Engineer: The target is a GTP binding protein from Yushanvirus. Its site combines a helical face, a strand and the loop that follows, and our binder is an 85-residue minibinder.

Target: MQEEFRIIIAGSRGFNVEQDFQFMCGWLDHLLRNKVAQGCRIIIICGKARGGDAAGETYAKLRGYDIEYYEPQWNIVTPDGKRVTNRRAGMERNEDMGRVANAAAVIWDGTSRGSEHMMRFMQREKKPVRVWRYLEGTLHSL

Starting binder: SEEEDKKAIAMLEDLISEIDKQYQKVKNAGKPSDEEKDRNFDQFMDLYNRFKEILRRFPNPSDEVKKLMKKAYAALKALLALMQQ

The predicted pose of the binder on its target:
């Protein structure tokens, strides 16, 4: 059986510039280089949010890596039958991802609370976390 | 304006010089350790963020400034390609 390596690729919602994506792919290739060389099955743990999460999904597809999806459970039914919004759904999804992943790569604008939560959870779990701190913006003038 | 162009040109020339210095450092260093590879990517991220800050600061560049922006971008791509060898 092939060894498996599960890595979260999580990011801020504003991460959507094509040039950033190209450089992000280079960074992720760098982070995964030894696991790829060892022949590991790479599994991208994806949270299905806009921006960095979507970029991670696209990266996985371009490299032919497997993807496991974790979607927040925003709507729950209480034991007494009431439908309520679960305001913790994003955090619970992040924690589920962190429990299965070996590591995380976080693309962070410096302010995203979701990205920060993921980084702190992985730190508490004593799991590696790597961060690309990026500036939002566009390269229209190119 | 002429003053904005002068400022943008100076900043871009400084950035291009730093990218070239890093390129030569990586090229001349031999096979990097994992720690050196990590440091090289950290430096790349810093240079790239400096480039993006210049683009944000000068959104309507003259043709001369735009030419330097393209040069800086090409230099960043070359640096990344070297780092991934």
């Amino acid at each position: 059986m092939q060894e498996e390596f599960r890595i979260i690729i999580a990011g801020s919602r504003g991460f959507n510039v094509e040039q950033d994506f190209q450089f992000m792919c280079g960074w992720l290739d760098h982070l995964l280089r030894n696991k790829v060389a060892q022949g590991c099955r790479i599994i991208i743990i994806c949270g299905k949010a806009r921006g960095g999460d979507a970029a991670g999904e696209t990266y996985a597809k371009l490299r032919g890596y497997d993807i496991e999806y974790y979607e927040p459970q925003w709507n729950i039914v209480t034991p007494d039958g009431k439908r309520v919004t679960n305001r913790r759904a994003g955090m619970e999804r992040n924690e589920d991802m962190g429990r299965v992943a070996n590591a995380a790569a976080v693309i962070w604008d410096g302010t995203s609370r979701g990205s920060e939560h993921m980084m702190r959870f992985m730190q508490r779990e004593k799991k590696p976390v790597r961060v690309w701190r990026y500036l939002e913006g566009t390269l229209h003038s190119l | 304006s002429e003053e904005e162009d002068k400022k943008a040109i100076a900043m871009l020339e400084d950035l291009i010089s730093e990218i070239d210095k890093q390129y030569q450092k990586v090229k001349n260093a031999g096979k990097p350790s994992d720690e050196e590879k990590d440091r090289n990517f950290d430096q790349f991220m810093d240079l790239y963020n400096r480039f993006k800050e210049i683009l944000r600061r000068f959104p309507n560049p003259s043709d001369e400034v735009k030419k330097l922006m393209k040069k800086a971008y090409a230099a960043l791509k070359a640096l990344l390609a070297l780092m991934q060898q």

Analyst: All structures and binding changes here are computed, with no measurement to confirm them. The binder's second and third helices cover target F23, W27, W132 and L139, with charged partners such as target D20 and R33 nearby.

Engineer: Take the binder mutations D to M at position 38, R to I at 56 and P to Y at 61. What happens?

Analyst: A large predicted loss. Binder D38 hydrogen-bonds to target H30 and pairs with target R130, while the other two make little or no contact. Losing those bonds may matter, but the variant cannot be placed reliably, so the cause is uncertain.

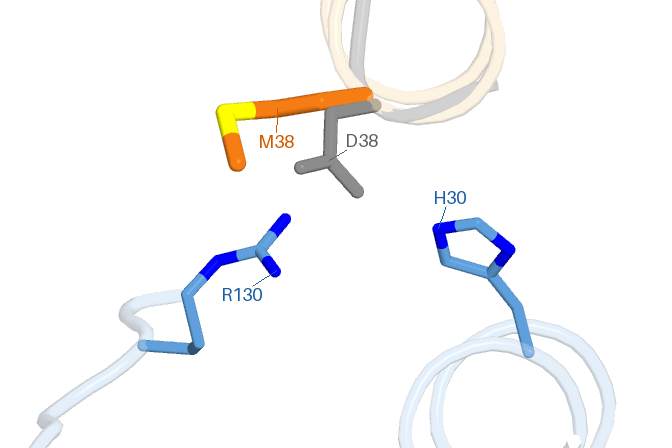
D to M at position 38, overlaid on the earlier pose, with the old side chain gray, the new orange, and target H30 and R130 blue. These views use one predicted model apiece and draw its polar contacts as dashes; the description keeps to bonds found in a majority of the models.

Engineer: What about F to L at position 41 with E to V at 53?

Analyst: Predicted affinity is lower. Leucine keeps target W27 and H30 but loses target G26, and binder D38 loses its hydrogen bond. Position 53 stays peripheral.

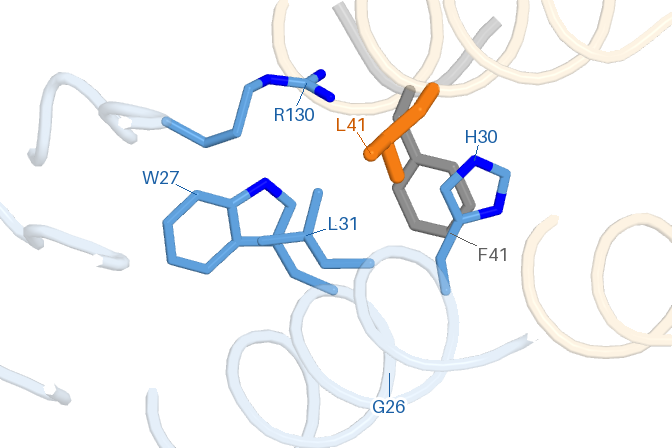
F to L at position 41, with target G26, W27 and H30.

Engineer: K to R at position 66 and Y to V at 73?

Analyst: The score is about level. Arginine bonds to the backbone of target S141, while the small valine gives up tyrosine's packing against target Q19, F23, L139 and L142. The effects may cancel.

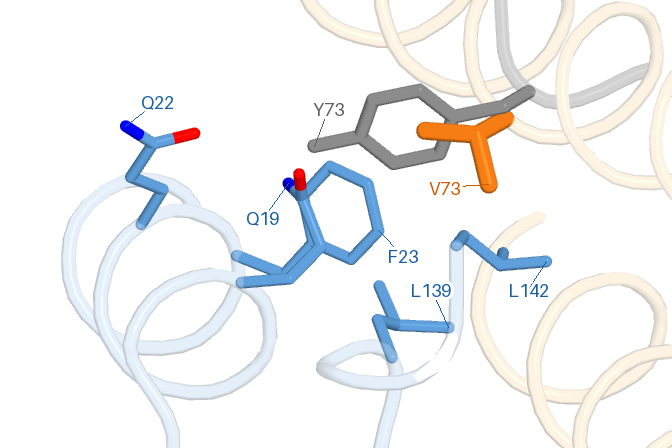
Y to V at position 73, with target Q19, F23, L139 and L142.

Engineer: K to R at position 37?

Analyst: No real change is predicted, so the starting design remains the incumbent. Arginine loses contact with target H30 and still holds a positive charge beside target R33.

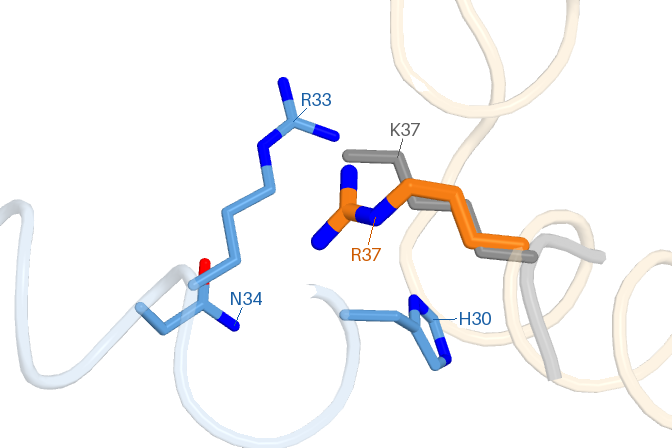
K to R at position 37, with target H30, R33 and N34.

Engineer: K to A at position 37 with K to R at 70?

Analyst: The calculation favors this variant, which becomes the incumbent. Alanine gives up packing on target H30 and R33 but plausibly relieves repulsion from the latter. Binder R70 only grazes target S141 and L142, though the mutations' contributions are not separated.

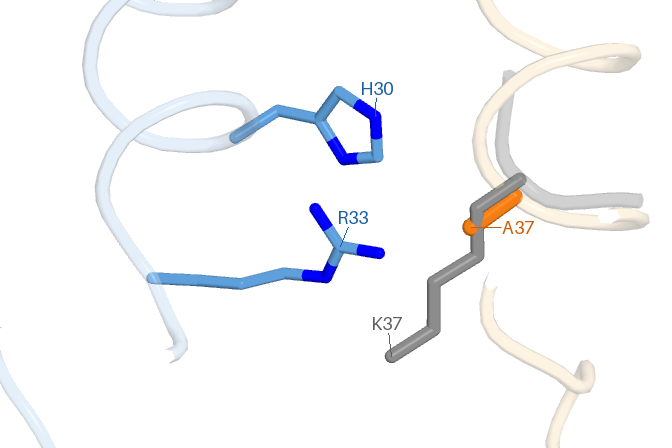
K to A at position 37, with target H30 and R33.

Engineer: K to A at position 21?

Analyst: It is neutral by the score and is not kept. Neither side chain, on the binder's first helix, makes lasting contact with the target.

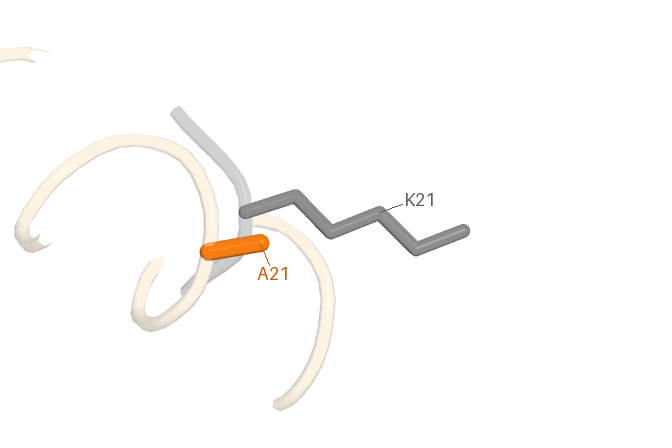
K to A at position 21, with no target residue close enough to draw.

Engineer: E to S at position 53, R to K at 70 and Q to E at 84?

Analyst: Predicted affinity hardly moves, and the incumbent stays. All three lie at the rim, which may explain why even an acid near target D29 is tolerated.

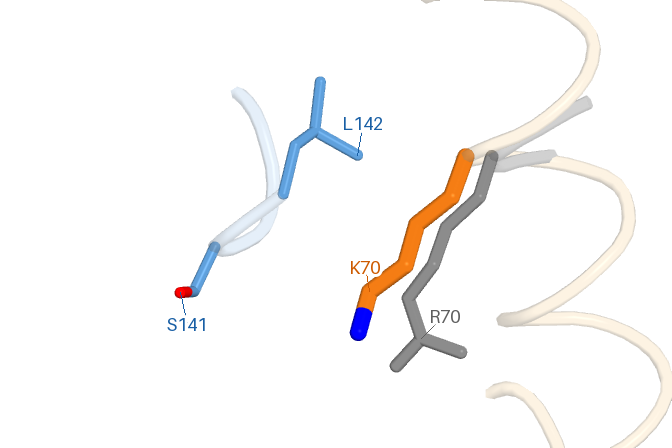
R to K at position 70, with target S141 and L142.

Engineer: K to H at position 52, E to G at 53 and Q to L at 84?

Analyst: That is expected to hurt. Histidine trades lysine's salt bridge with target D20 for a hydrogen bond and drops the bond to target L135's backbone. Glycine may also weaken the helix. Leucine's new contact with target G26 apparently cannot compensate.

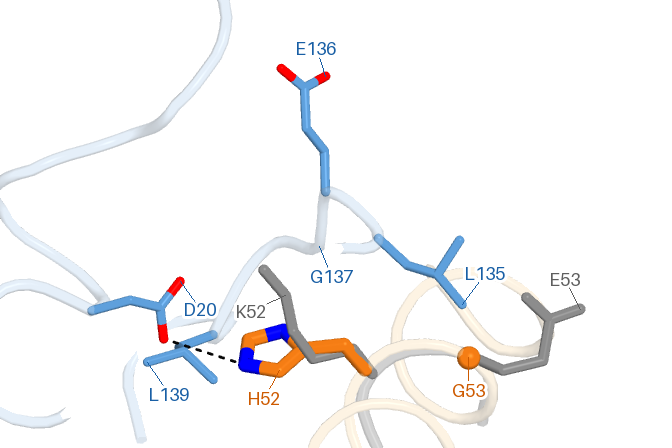
K to H at position 52 and E to G at 53, with target D20, L135 and L139.

Engineer: F to M at position 41?

Analyst: A predicted gain, and it is carried forward. Methionine keeps target W27 and H30, while binder L80 takes over target G26. Binder K52 and Y73 add hydrogen bonds to target G137 and Q22, although the salt bridge to target R130 goes. A flexible side chain may let the helices settle better.

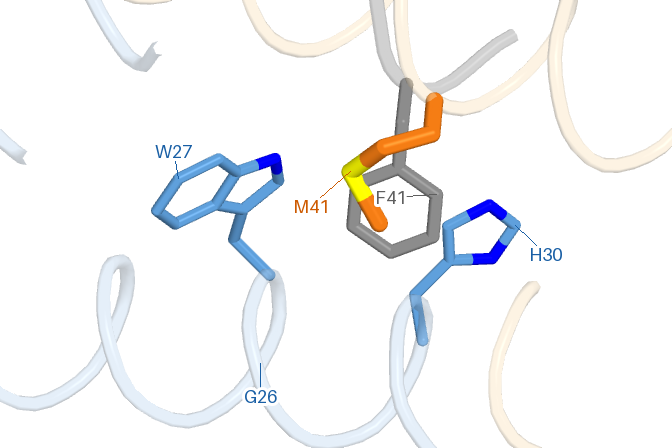
F to M at position 41, with target G26, W27 and H30.

Engineer: And M to L at position 41?

Analyst: The calculation strongly disfavors it. Leucine touches the same target residues plus L31, but binder D38 loses its hydrogen bond to target H30. Branching may disturb the fit, though the contacts do not explain so large a drop.

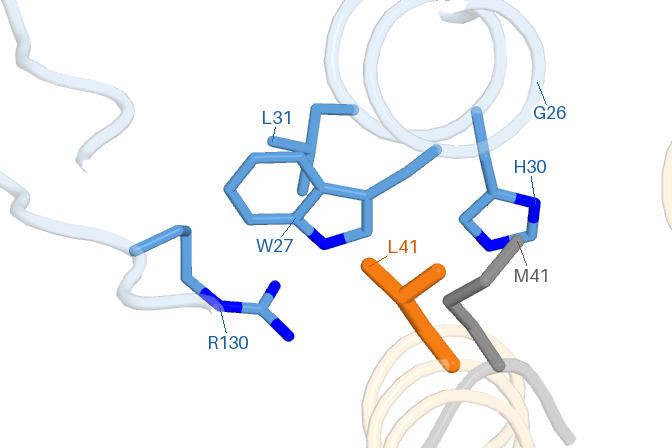
M to L at position 41, with target W27, H30 and L31.

Engineer: M to V at position 41, N to M at 49 and R to L at 70?

Analyst: This variant is inferior by the score. Valine no longer reaches target W27, and binder positions 49 and 52 lose hydrogen bonds to the backbone of target R133 and L135. Extra nonpolar packing along the target loop seems a poor exchange.

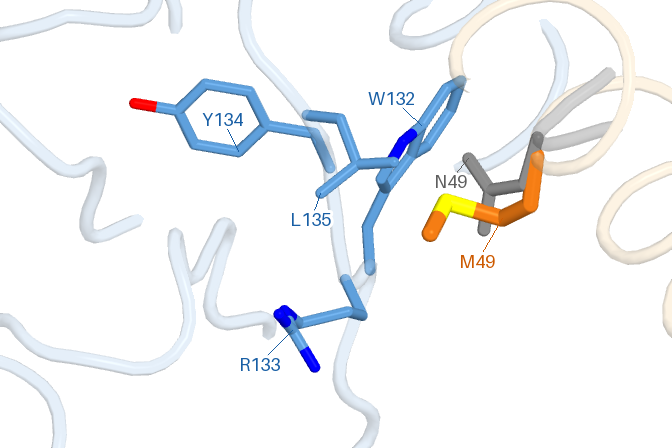
N to M at position 49, with target R133, Y134 and L135.

Engineer: M to F at position 41 with R to K at 70?

Analyst: Predicted affinity falls. The ring regains target G26, but binder K52 lets go of target G137, and position 70 draws back from target L142. This agrees with the earlier preference for methionine.

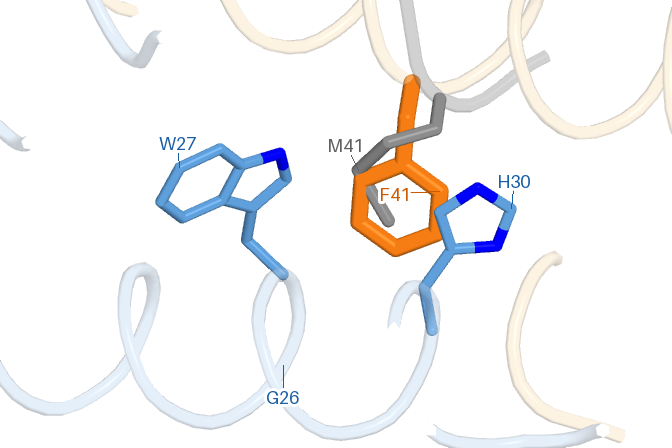
M to F at position 41, with target G26, W27 and H30.

Engineer: F to L at position 44, M to Y at 45 and L to F at 55?

Analyst: The calculation finds about a tie, so the incumbent stands. Leucine nearly loses target F23, while tyrosine picks it up and bonds to the target backbone, and phenylalanine extends to target H140 and L142. These shifts may offset one another.

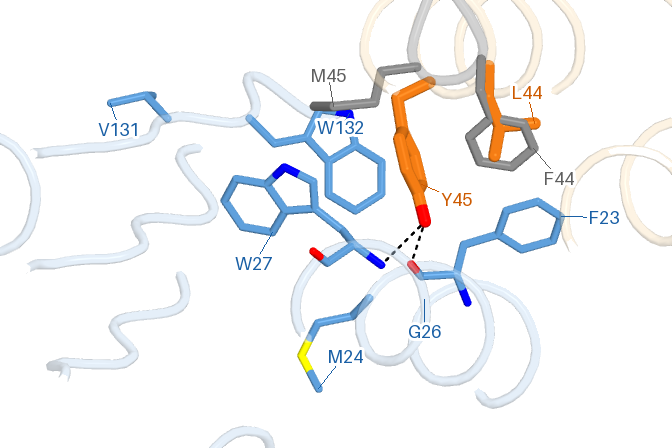
M to Y at position 45 and F to L at 44, with target F23, W27 and W132.

Engineer: Y to E at position 48, K to D at 52 and Y to F at 73?

Analyst: Together they give a predicted loss. Target D20 loses a hydrogen bond and a salt bridge and instead faces two acids, which probably repel it. Phenylalanine also lacks the hydroxyl that bonds to target Q22.

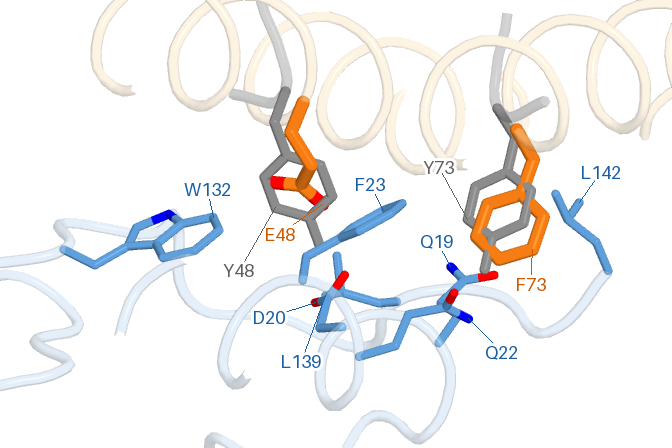
Y to F at position 73 and Y to E at 48, with target D20, Q22 and F23.

Engineer: A to W at position 37?

Analyst: Predicted affinity is much lower. Tryptophan rests against target H30, which alanine only brushes, but distant hydrogen bonds to target G137 and Q22 disappear. Its bulk may shift the whole binder.

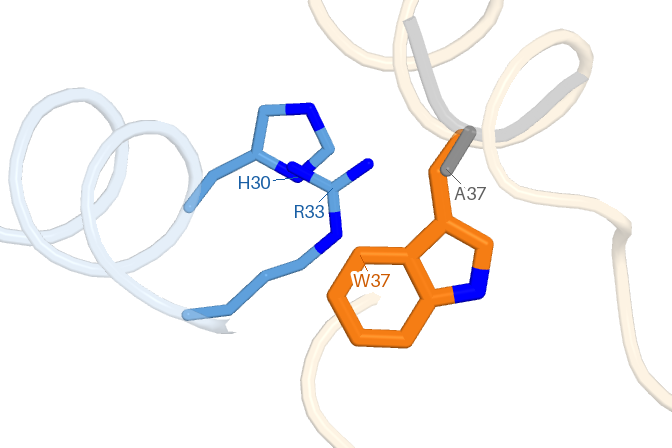
A to W at position 37, with target H30 and R33.

Engineer: D to H at position 38 and M to F at 69?

Analyst: The calculation disfavors the pair. Phenylalanine gains packing on target L142, and histidine still bonds to target H30, but the salt bridge with target R33 is gone, which is the likelier cost.

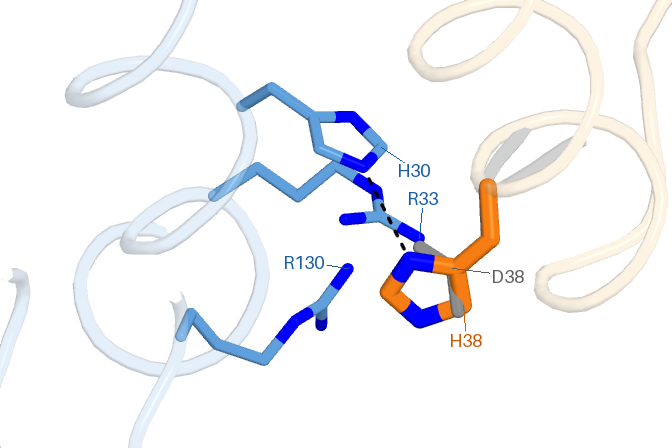
D to H at position 38, with target H30, R33 and R130.

Engineer: L to I at position 55, M to F at 69 and Y to L at 73?

Analyst: This variant is superior by the score and becomes the incumbent. Isoleucine keeps target L139, phenylalanine engages target L142, and leucine holds target Q19 and F23 while releasing Q22 and L139. The nonpolar surfaces may fit better together, but no single mutation can be credited.

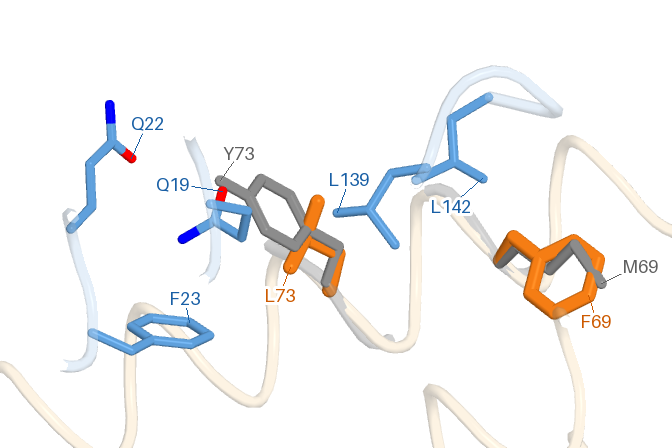
Y to L at position 73 and M to F at 69, with target Q19, F23 and L142.

Engineer: N to D at position 49?

Analyst: It is expected to hurt. Asparagine bonds to the backbone of target R133 and lies against target L135, whereas aspartate scarcely reaches either. Aspartate lacks the amide's hydrogen-bond donor, which may be why.

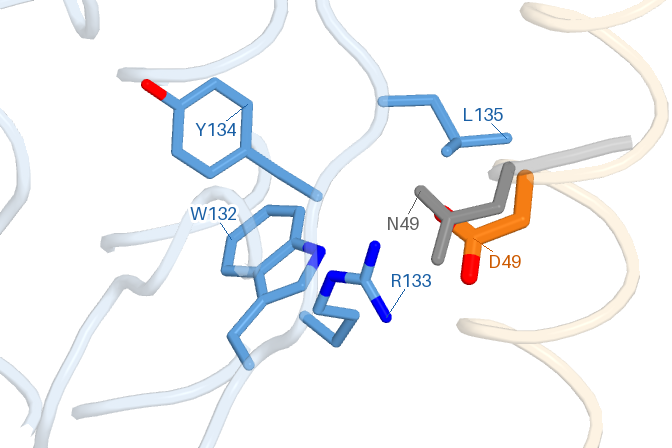
N to D at position 49, with target W132, R133 and L135.

Engineer: Which design comes out best overall?

Analyst: The incumbent, with binder A37, M41, I55, F69, R70 and L73. Its predicted affinity is far higher than the start's, and its interface is modelled with confidence.

Final binder: SEEEDKKAIAMLEDLISEIDKQYQKVKNAGKPSDEEADRNMDQFMDLYNRFKEIIRRFPNPSDEVKKLFRKALAALKALLALMQQ

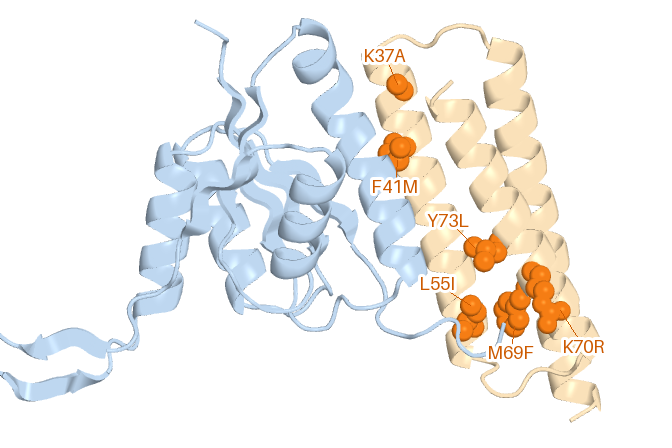
The final complex, with the target pale blue, the binder pale orange and side chains that differ from the start as orange spheres.

Engineer: So what does this target want from a binder?

Analyst: The predictions favor a nonpolar core with specific polar partners around it. Binder F44, L73, L76 and L80 surround target F23, and binder M45 covers target W27 and W132. Binder F51 and I55 meet target L139, and binder F69 meets target L142. At position 41, against target W27 and H30, flexible methionine is preferred to phenylalanine or leucine.

Among polar groups, they favor an acid at position 38 for target H30 and R33, asparagine at 49 for the target backbone, and tyrosine at 48 with lysine at 52 for target D20. Of these, only position 49 is varied alone. A small, neutral residue appears to suit position 37.

The predictions argue against acids facing target D20, aspartate at 49, tryptophan at 37 and branched side chains at 41. Added packing is no guarantee of a predicted gain, especially when hydrogen bonds or salt bridges are lost along the way.